Interviewer: The binder covers a patch of helices and loops where the target displays phenylalanines and leucines among polar residues and an aspartate. That target is a long-chain-fatty-acid--CoA ligase from environmental samples, possibly a single domain of it.

Its sequence is: MAALGTKNRMGDEMDEFVEINGTRVEMAELAASVMSELLDRESCAPDDNFFLLGGDSLLAVTAARRLSQKAGRPVAAQDIFLNPTPDELGAFLRTTPVAAHQR

The starting 94-residue minibinder is: MTREELKTLIKKAATDEEAYKELIEVMKGESEKYADELGAKIFVNFARGNKNRSVEESKENAEILISELKKDEEFAKSVDFELMKRFFPLFKEP

Predicted structure:
Amino acid sequence: MAALGTKNRMGDEMDEFVEINGTRVEMAELAASVMSELLDRESCAPDDNFFLLGGDSLLAVTAARRLSQKAGRPVAAQDIFLNPTPDELGAFLRTTPVAAHQR
Amino acid sequence: MTREELKTLIKKAATDEEAYKELIEVMKGESEKYADELGAKIFVNFARGNKNRSVEESKENAEILISELKKDEEFAKSVDFELMKRFFPLFKEP
Repeated sequence: MAALGTKNRMGDEMDEFVEINGTRVEMAELAASVMSELLDRESCAPDDNFFLLGGDSLLAVTAARRLSQKAGRPVAAQDIFLNPTPDELGAFLRTTPVAAHQR
Repeated sequence: MTREELKTLIKKAATDEEAYKELIEVMKGESEKYADELGAKIFVNFARGNKNRSVEESKENAEILISELKKDEEFAKSVDFELMKRFFPLFKEP
């Protein structure tokens, strides 16, 4: 078995994946999915800039909220503005600590 | 740099990478805070998303952006909001 996405662990685990409806999803793919939904597009390439494709401040707030819920970690609007592509936002998500939002 | 030159640069930065780099340097030179590179990147992406939006929509988006940035107290300390407020309206002036 190759080393792939780790099991969910307590503490400061970095996950390259999140599980959605029983399916593992990479963080960059998750970011692309949320961006494409909000932009009403079929897909977003890993280097597509959310704002060049028409994303604005309200859509960025919405994207941050959806990603925070799906990835189980804090995401704010500025994180979208600073990481406007699926690749950049995915890398941000992989390095962001898992939130203690379970409380 | 004159006000008109700045306005032209801000508008170009939304679609031109060399203008974006120049705007970064201008904002770093005008900020009283340490290099306001984060604020400049945020502003350029805001401009990119509002390129084809009305003046009123762009104003509303700017207010949303500033309100959201201020929610994170530590991040807010690293952003020159006065500079951003000076630059936002120039983007939409004729």

How are substitutions judged?

Designer: Each design is made from the best so far, the incumbent, and compared with it. All structures and outcomes come from computation, not from experiment.

Interviewer: Is the A14Y+N45W+I64L design worth pursuing for binding?

Designer: No, it is predicted to bind far worse. In the starting binder, Asn45 hydrogen-bonds to the target's Asn49 and Phe81 backbone while resting against its Phe51 and Pro84. Binder Ile64 meets target Ser57, and binder Ala14 grazes target Leu52. The variant has no reliable placement. Tryptophan may be too bulky for the asparagine's niche, but the three effects cannot be separated.

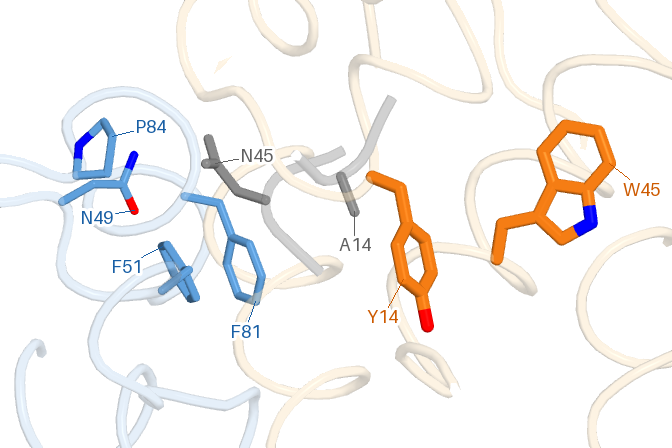
N45W and A14Y overlaid on the earlier pose, with old side chains gray, new ones orange, and target Asn49, Phe51, Phe81 and Pro84 blue. These views use one predicted model apiece and draw its polar contacts as dashes; some don't hold up in repeat predictions, and the text doesn't count them.

Interviewer: Does I42V+E68M+F75L leave affinity intact?

Designer: No, predicted affinity drops sharply. The binder's Ile42 normally sits against target Phe81 and Leu82, its Glu68 against target Val61 and Ala77, and its Phe75 against target Gln78 and Leu82. No convincing complex emerges, perhaps because two side chains around the same target leucine shrink together.

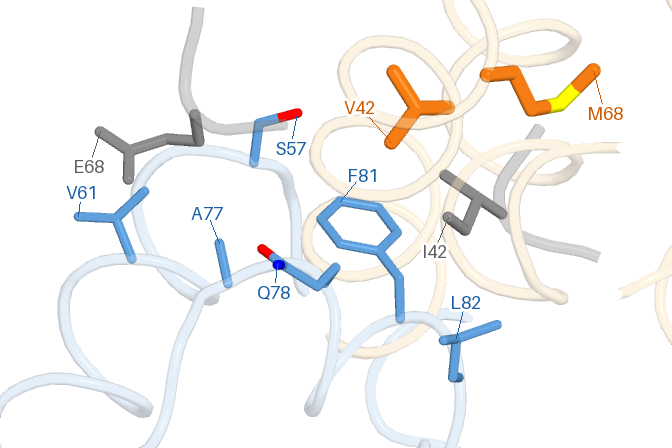
E68M and I42V overlaid on the earlier pose, near target Val61, Ala77, Phe81 and Leu82.

Interviewer: Is I64E+E68M an upgrade over the incumbent?

Designer: No, it is a large predicted downgrade. Binder Met68 keeps the glutamate's contacts and adds target Phe81, but binder Glu64 only brushes target Ser57 and Leu58, where isoleucine nestles against the serine. Trading that packing for a charge may outweigh the added contact.

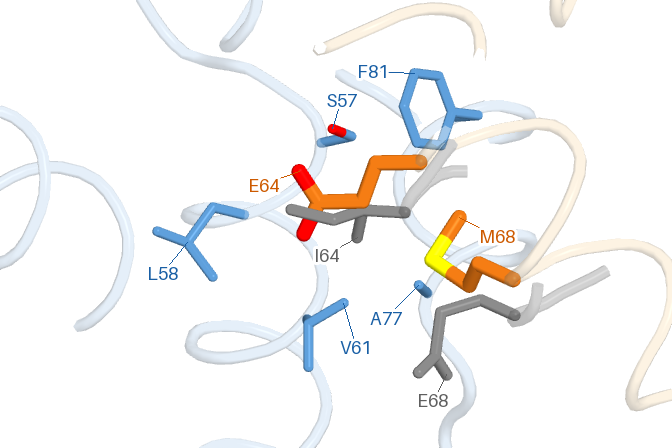
E68M and I64E with target Ser57, Leu58, Val61, Ala77 and Phe81.

Interviewer: Is K41R+F46A worth pursuing?

Designer: No, its modelled binding is much weaker. In the incumbent, Lys41 leans on target Leu82, and binder Phe46 lightly touches target Ser57 and Phe81. The new contacts are too uncertain to read. Losing the ring could undermine the binder's own packing, though the arginine may also contribute.

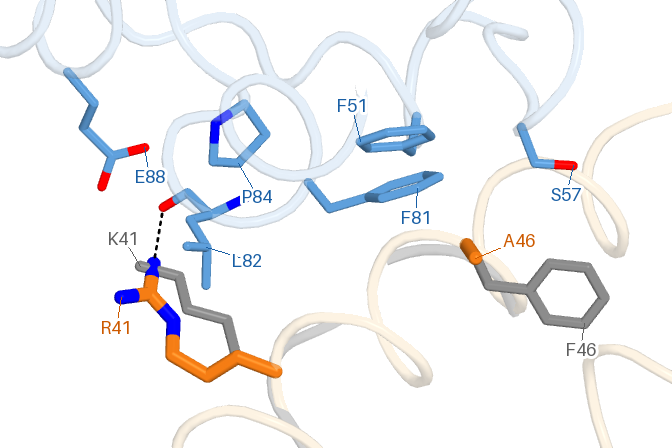
K41R and F46A with target Phe51, Ser57, Phe81 and Leu82.

Interviewer: Does affinity survive K41E+L69Y?

Designer: No, it is expected to fall steeply. The substitutions reverse a charge beside target Leu82 and enlarge the binder leucine that meets target Gln78. Either might disturb the fit, and without a dependable pose I cannot say which.

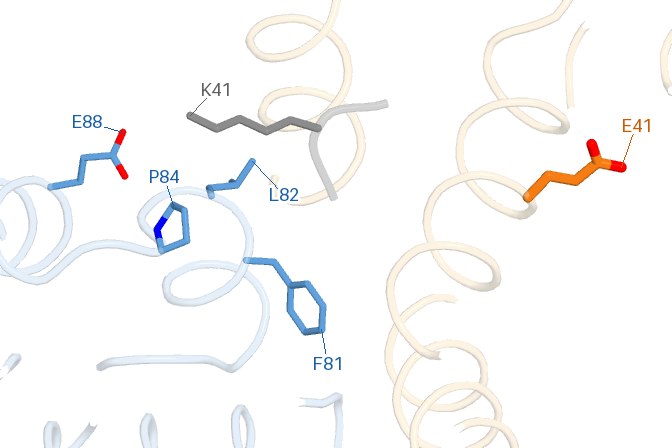
K41E overlaid on the earlier pose, near target Phe81, Leu82, Pro84 and Glu88.

Interviewer: Does N45I+R48G+R53W improve on the incumbent?

Designer: No, the prediction is a major downgrade. Binder Arg48 ordinarily lies across target Phe51 and Leu52, while binder Arg53 forms a salt bridge with target Asp56 and a hydrogen bond to the target's Gly54 backbone. The variant finds no clear position, plausibly because it gives up both positive charges and the polar side chain of binder Asn45.

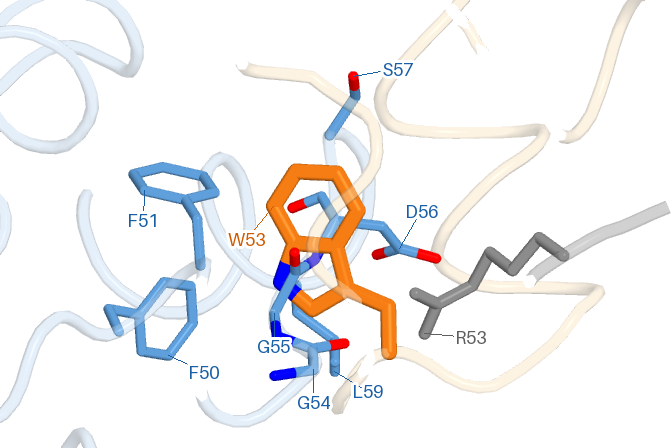
R53W overlaid on the earlier pose, near target Phe51, Gly54, Gly55 and Asp56.

Interviewer: Is Y20H+K85E worth pursuing?

Designer: Not for binding, which is predicted to stay about the same. Neither binder position makes steady contact with the target before or after, so the starting design remains the incumbent.

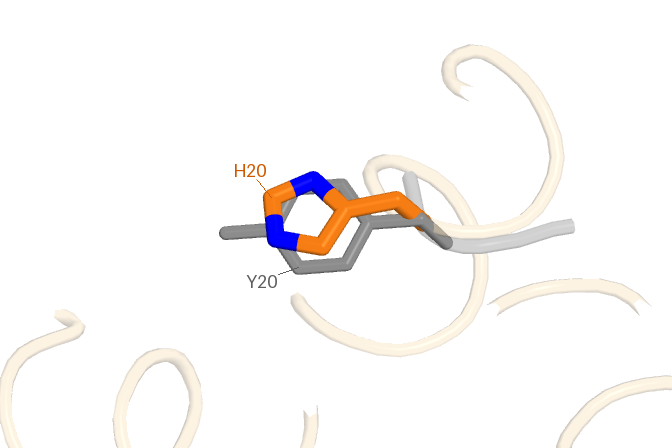
Y20H, with no target residue close enough to be drawn.

Interviewer: Does F46A+R48H leave affinity intact?

Designer: No, computed affinity falls a long way. Histidine may not cover target Phe51 and Leu52 as the longer arginine does, although the complex is too uncertain to confirm that. Both designs containing F46A fare badly, which casts suspicion on it without isolating it.

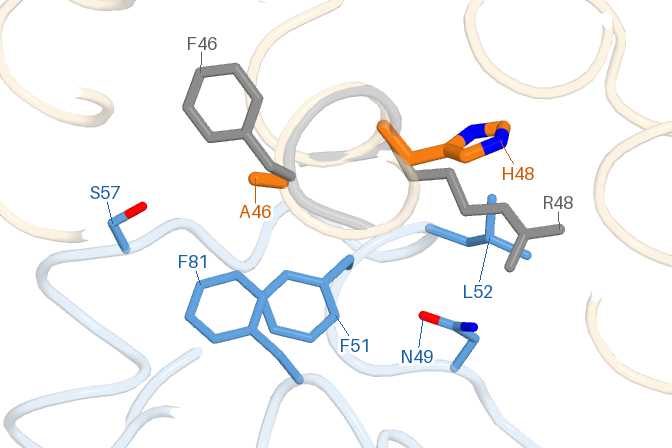
R48H and F46A with target Asn49, Phe51, Leu52, Ser57 and Phe81.

Interviewer: Is I42M+N45I an upgrade?

Designer: No, it is modelled as a severe downgrade. Isoleucine at binder position 45 cannot make the side-chain hydrogen bonds to target Asn49 and Phe81, and methionine changes the shape presented to target Phe81 and Leu82. Either could explain why no credible pose appears.

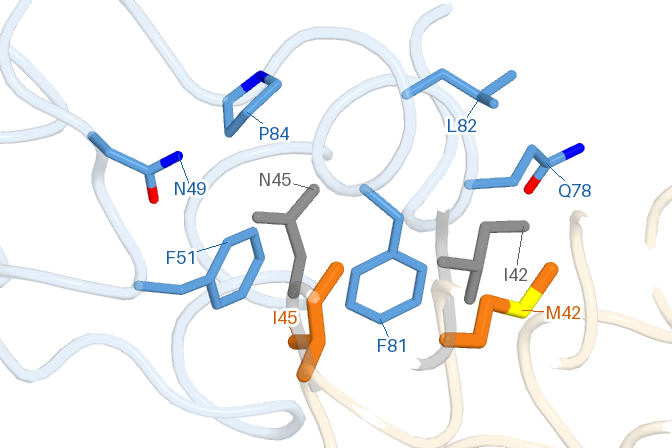
N45I and I42M with target Asn49, Phe51, Phe81, Leu82 and Pro84.

Interviewer: Is K85E+F87Y worth pursuing for binding?

Designer: Yes, it is predicted to bind better, and both substitutions carry forward in the new incumbent. They sit in the binder's sixth helix, with no steady target contact before or after. Elsewhere, binder Ile64 gains packing against target Leu58, while binder Leu69 loses target Gln78. The effect may be indirect, but the contacts do not really explain it.

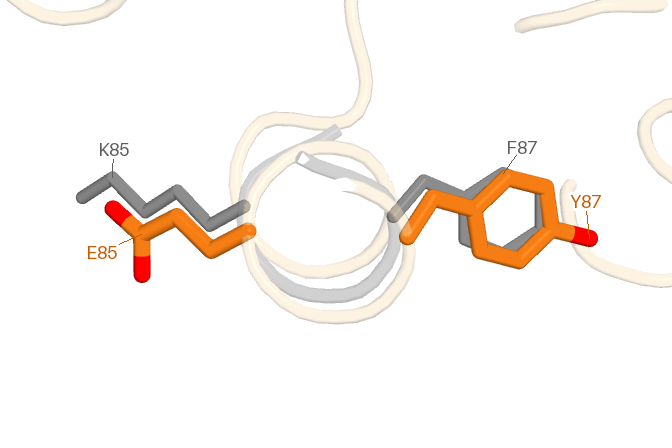
K85E and F87Y, with no target residue near enough to be drawn.

Interviewer: Does N45Y+R53H+L65Y preserve this incumbent's affinity?

Designer: No, predicted affinity drops heavily. The substitutions replace binder Asn45 with its hydrogen bonds, binder Arg53 with its salt bridge, and binder Leu65, which rests on target Phe81. Two tyrosines might crowd that phenylalanine, though there is no trustworthy arrangement to inspect.

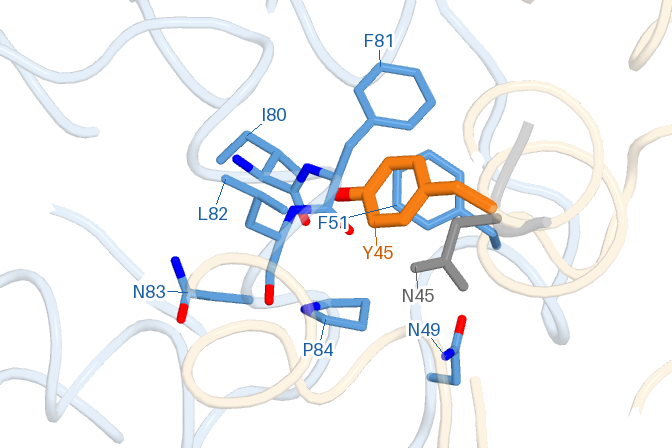
N45Y overlaid on the earlier pose, near target Asn49, Phe51, Phe81 and Pro84.

Interviewer: Is F46E+N61R+L65Y a step up?

Designer: No, it is a long step down in predicted binding. In the incumbent, Asn61 hydrogen-bonds to target Asp56 and the backbone of target Ser57 and Leu58. Arginine may be too long there, while the other substitutions bring charge and bulk near target Phe81. The variant cannot be placed with confidence.

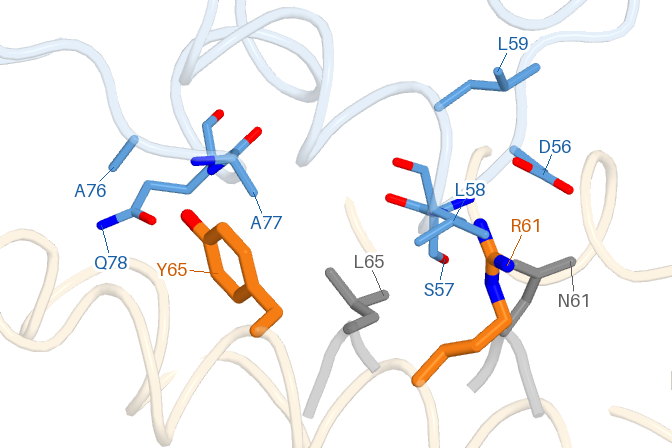
N61R and L65Y overlaid on the earlier pose, near target Asp56, Ser57, Leu58 and Gln78.

Interviewer: Does A14G+E68M merit pursuing?

Designer: No, it is expected to bind far worse. Binder Gly14 grazes target Leu52 just as alanine does, while binder Met68 keeps target Val61 but loses target Ala77. Binder Asn61 also loses hydrogen bonds to the target's Asp56 and Ser57 backbone. Glycine may loosen the first helix, but E68M is also suspect, being common to three poor designs.

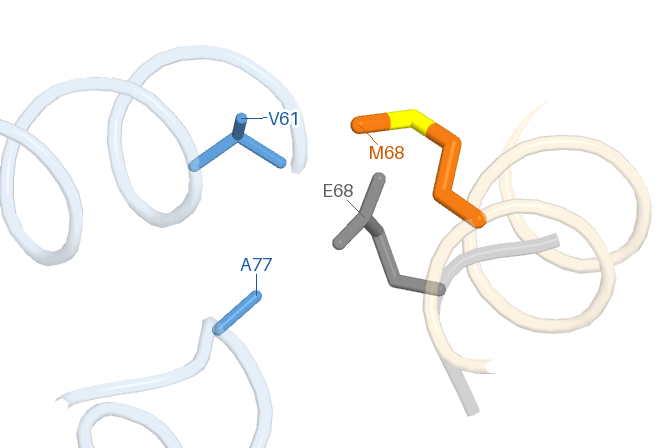
E68M with target Val61 and Ala77.

Interviewer: Does Y20G+K51R+R53K leave affinity where it is?

Designer: No, predicted affinity actually increases, and all three substitutions join the incumbent. Where the binder's loop residue Lys51 has no steady contact, Arg51 hydrogen-bonds to the backbone of target Phe51 and Leu52 and lies against that leucine. Binder Lys53 keeps the salt bridge to target Asp56 but loses the bond to target Gly54, and binder position 20 stays out of contact.

There are possible costs: binder Asn61 loses its hydrogen bond to target Asp56, and binder Glu57 brings a like charge near that aspartate. Arginine's several hydrogen-bond donors suit backbone carbonyls, so it plausibly drives the gain, though no design isolates it.

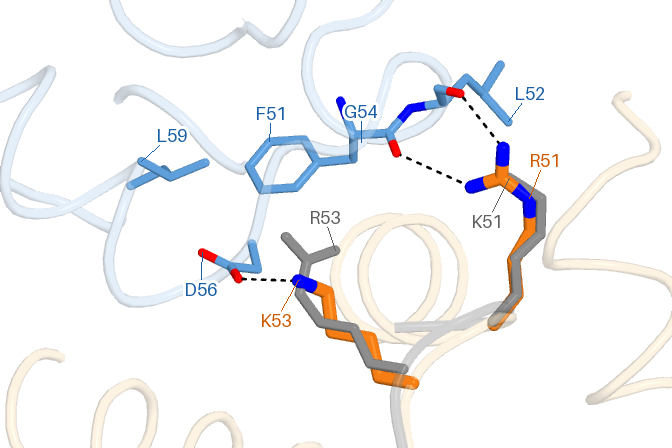
R53K and K51R with target Phe51, Leu52, Gly54 and Asp56.

Interviewer: Is E32G+N61L+F75L an upgrade over that incumbent?

Designer: No, it is a predicted downgrade. Binder Leu61 retains the packing against target Asp56 and Ser57, along with its own backbone's hydrogen bond to the serine. Binder Leu75 still meets target Gln78 but no longer reaches target Leu82. That lost hydrophobic contact is a likely cause, although glycine at binder position 32, in a loop without steady target contact, could also matter.

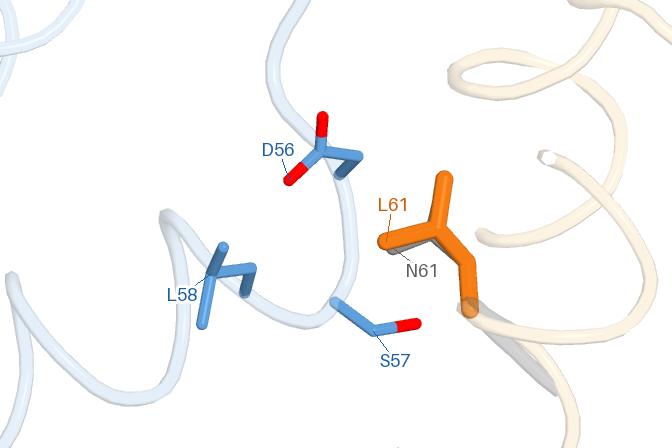
N61L with target Asp56, Ser57 and Leu58.

Interviewer: Is L38K+N61L+V79I worth pursuing?

Designer: Not for binding, which is essentially unchanged in the prediction. Binder Lys38 rests on target Leu82 as leucine does, presumably through its hydrocarbon stem. Binder Leu61 preserves the asparagine's contacts, and binder position 79 has no steady contact either way. Binder Glu57 is no longer close to target Asp56, without evident net benefit.

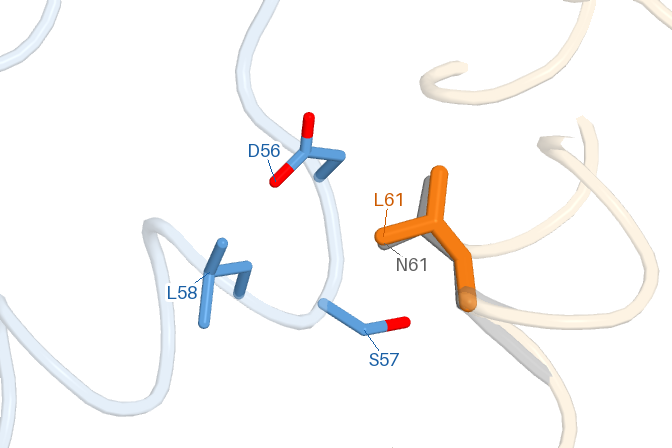
N61L beside target Asp56, Ser57 and Leu58.

Interviewer: Does L38K+N61L leave affinity intact?

Designer: Yes, computed affinity is about the same, so the incumbent stays. Both positions keep their contacts, and the like-charge pairing again disappears. The matching outcomes suggest that V79I contributes little.

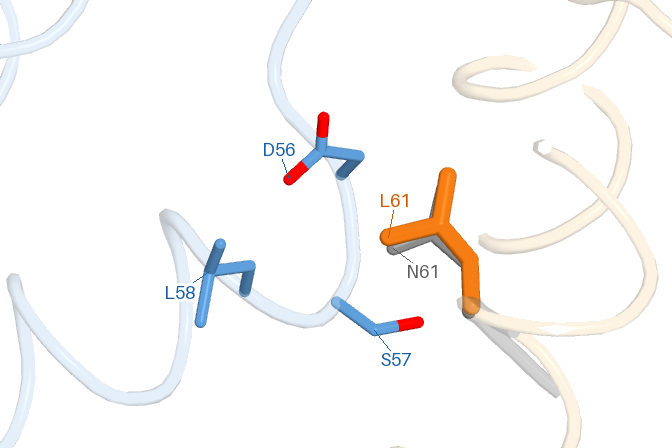
N61L shown with target Asp56, Ser57 and Leu58.

Interviewer: Which design comes out best overall?

Designer: The one carrying Y20G+K51R+R53K+K85E+F87Y, which has a confidently modelled interface and is predicted to bind better than the start.

Its sequence is: MTREELKTLIKKAATDEEAGKELIEVMKGESEKYADELGAKIFVNFARGNRNKSVEESKENAEILISELKKDEEFAKSVDFELMERYFPLFKEP

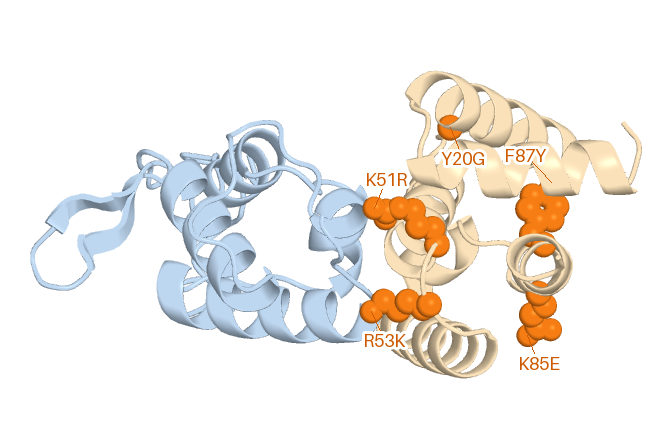
The whole final complex, with the target pale blue, the binder pale orange and side chains that differ from the start as orange spheres.

Interviewer: What does this target want from a binder?

Designer: The predictions favor close hydrophobic cover of target Phe81 and Leu82, supplied by binder Ile42, Leu65 and Phe75, with Leu38 and Lys41 alongside. Around target Asn49, Phe51 and Leu52, they favor a compact hydrogen-bonding asparagine at binder position 45 and long arginines at 48 and 51. Target Asp56 pairs with either lysine or arginine at binder position 53. The best design also retains binder Phe46, Ile64 and Glu68, while lysine at 38 and leucine at 61 appear tolerated together.

Because the substitutions come in groups, advice on single positions is inference. With that caution, the predictions favor a binder that avoids aromatic or purely hydrophobic residues at 45, a lost ring at 46 or 75, a lost positive charge at 48 or 53, glutamate at 64, tyrosine at 65 and methionine at 68.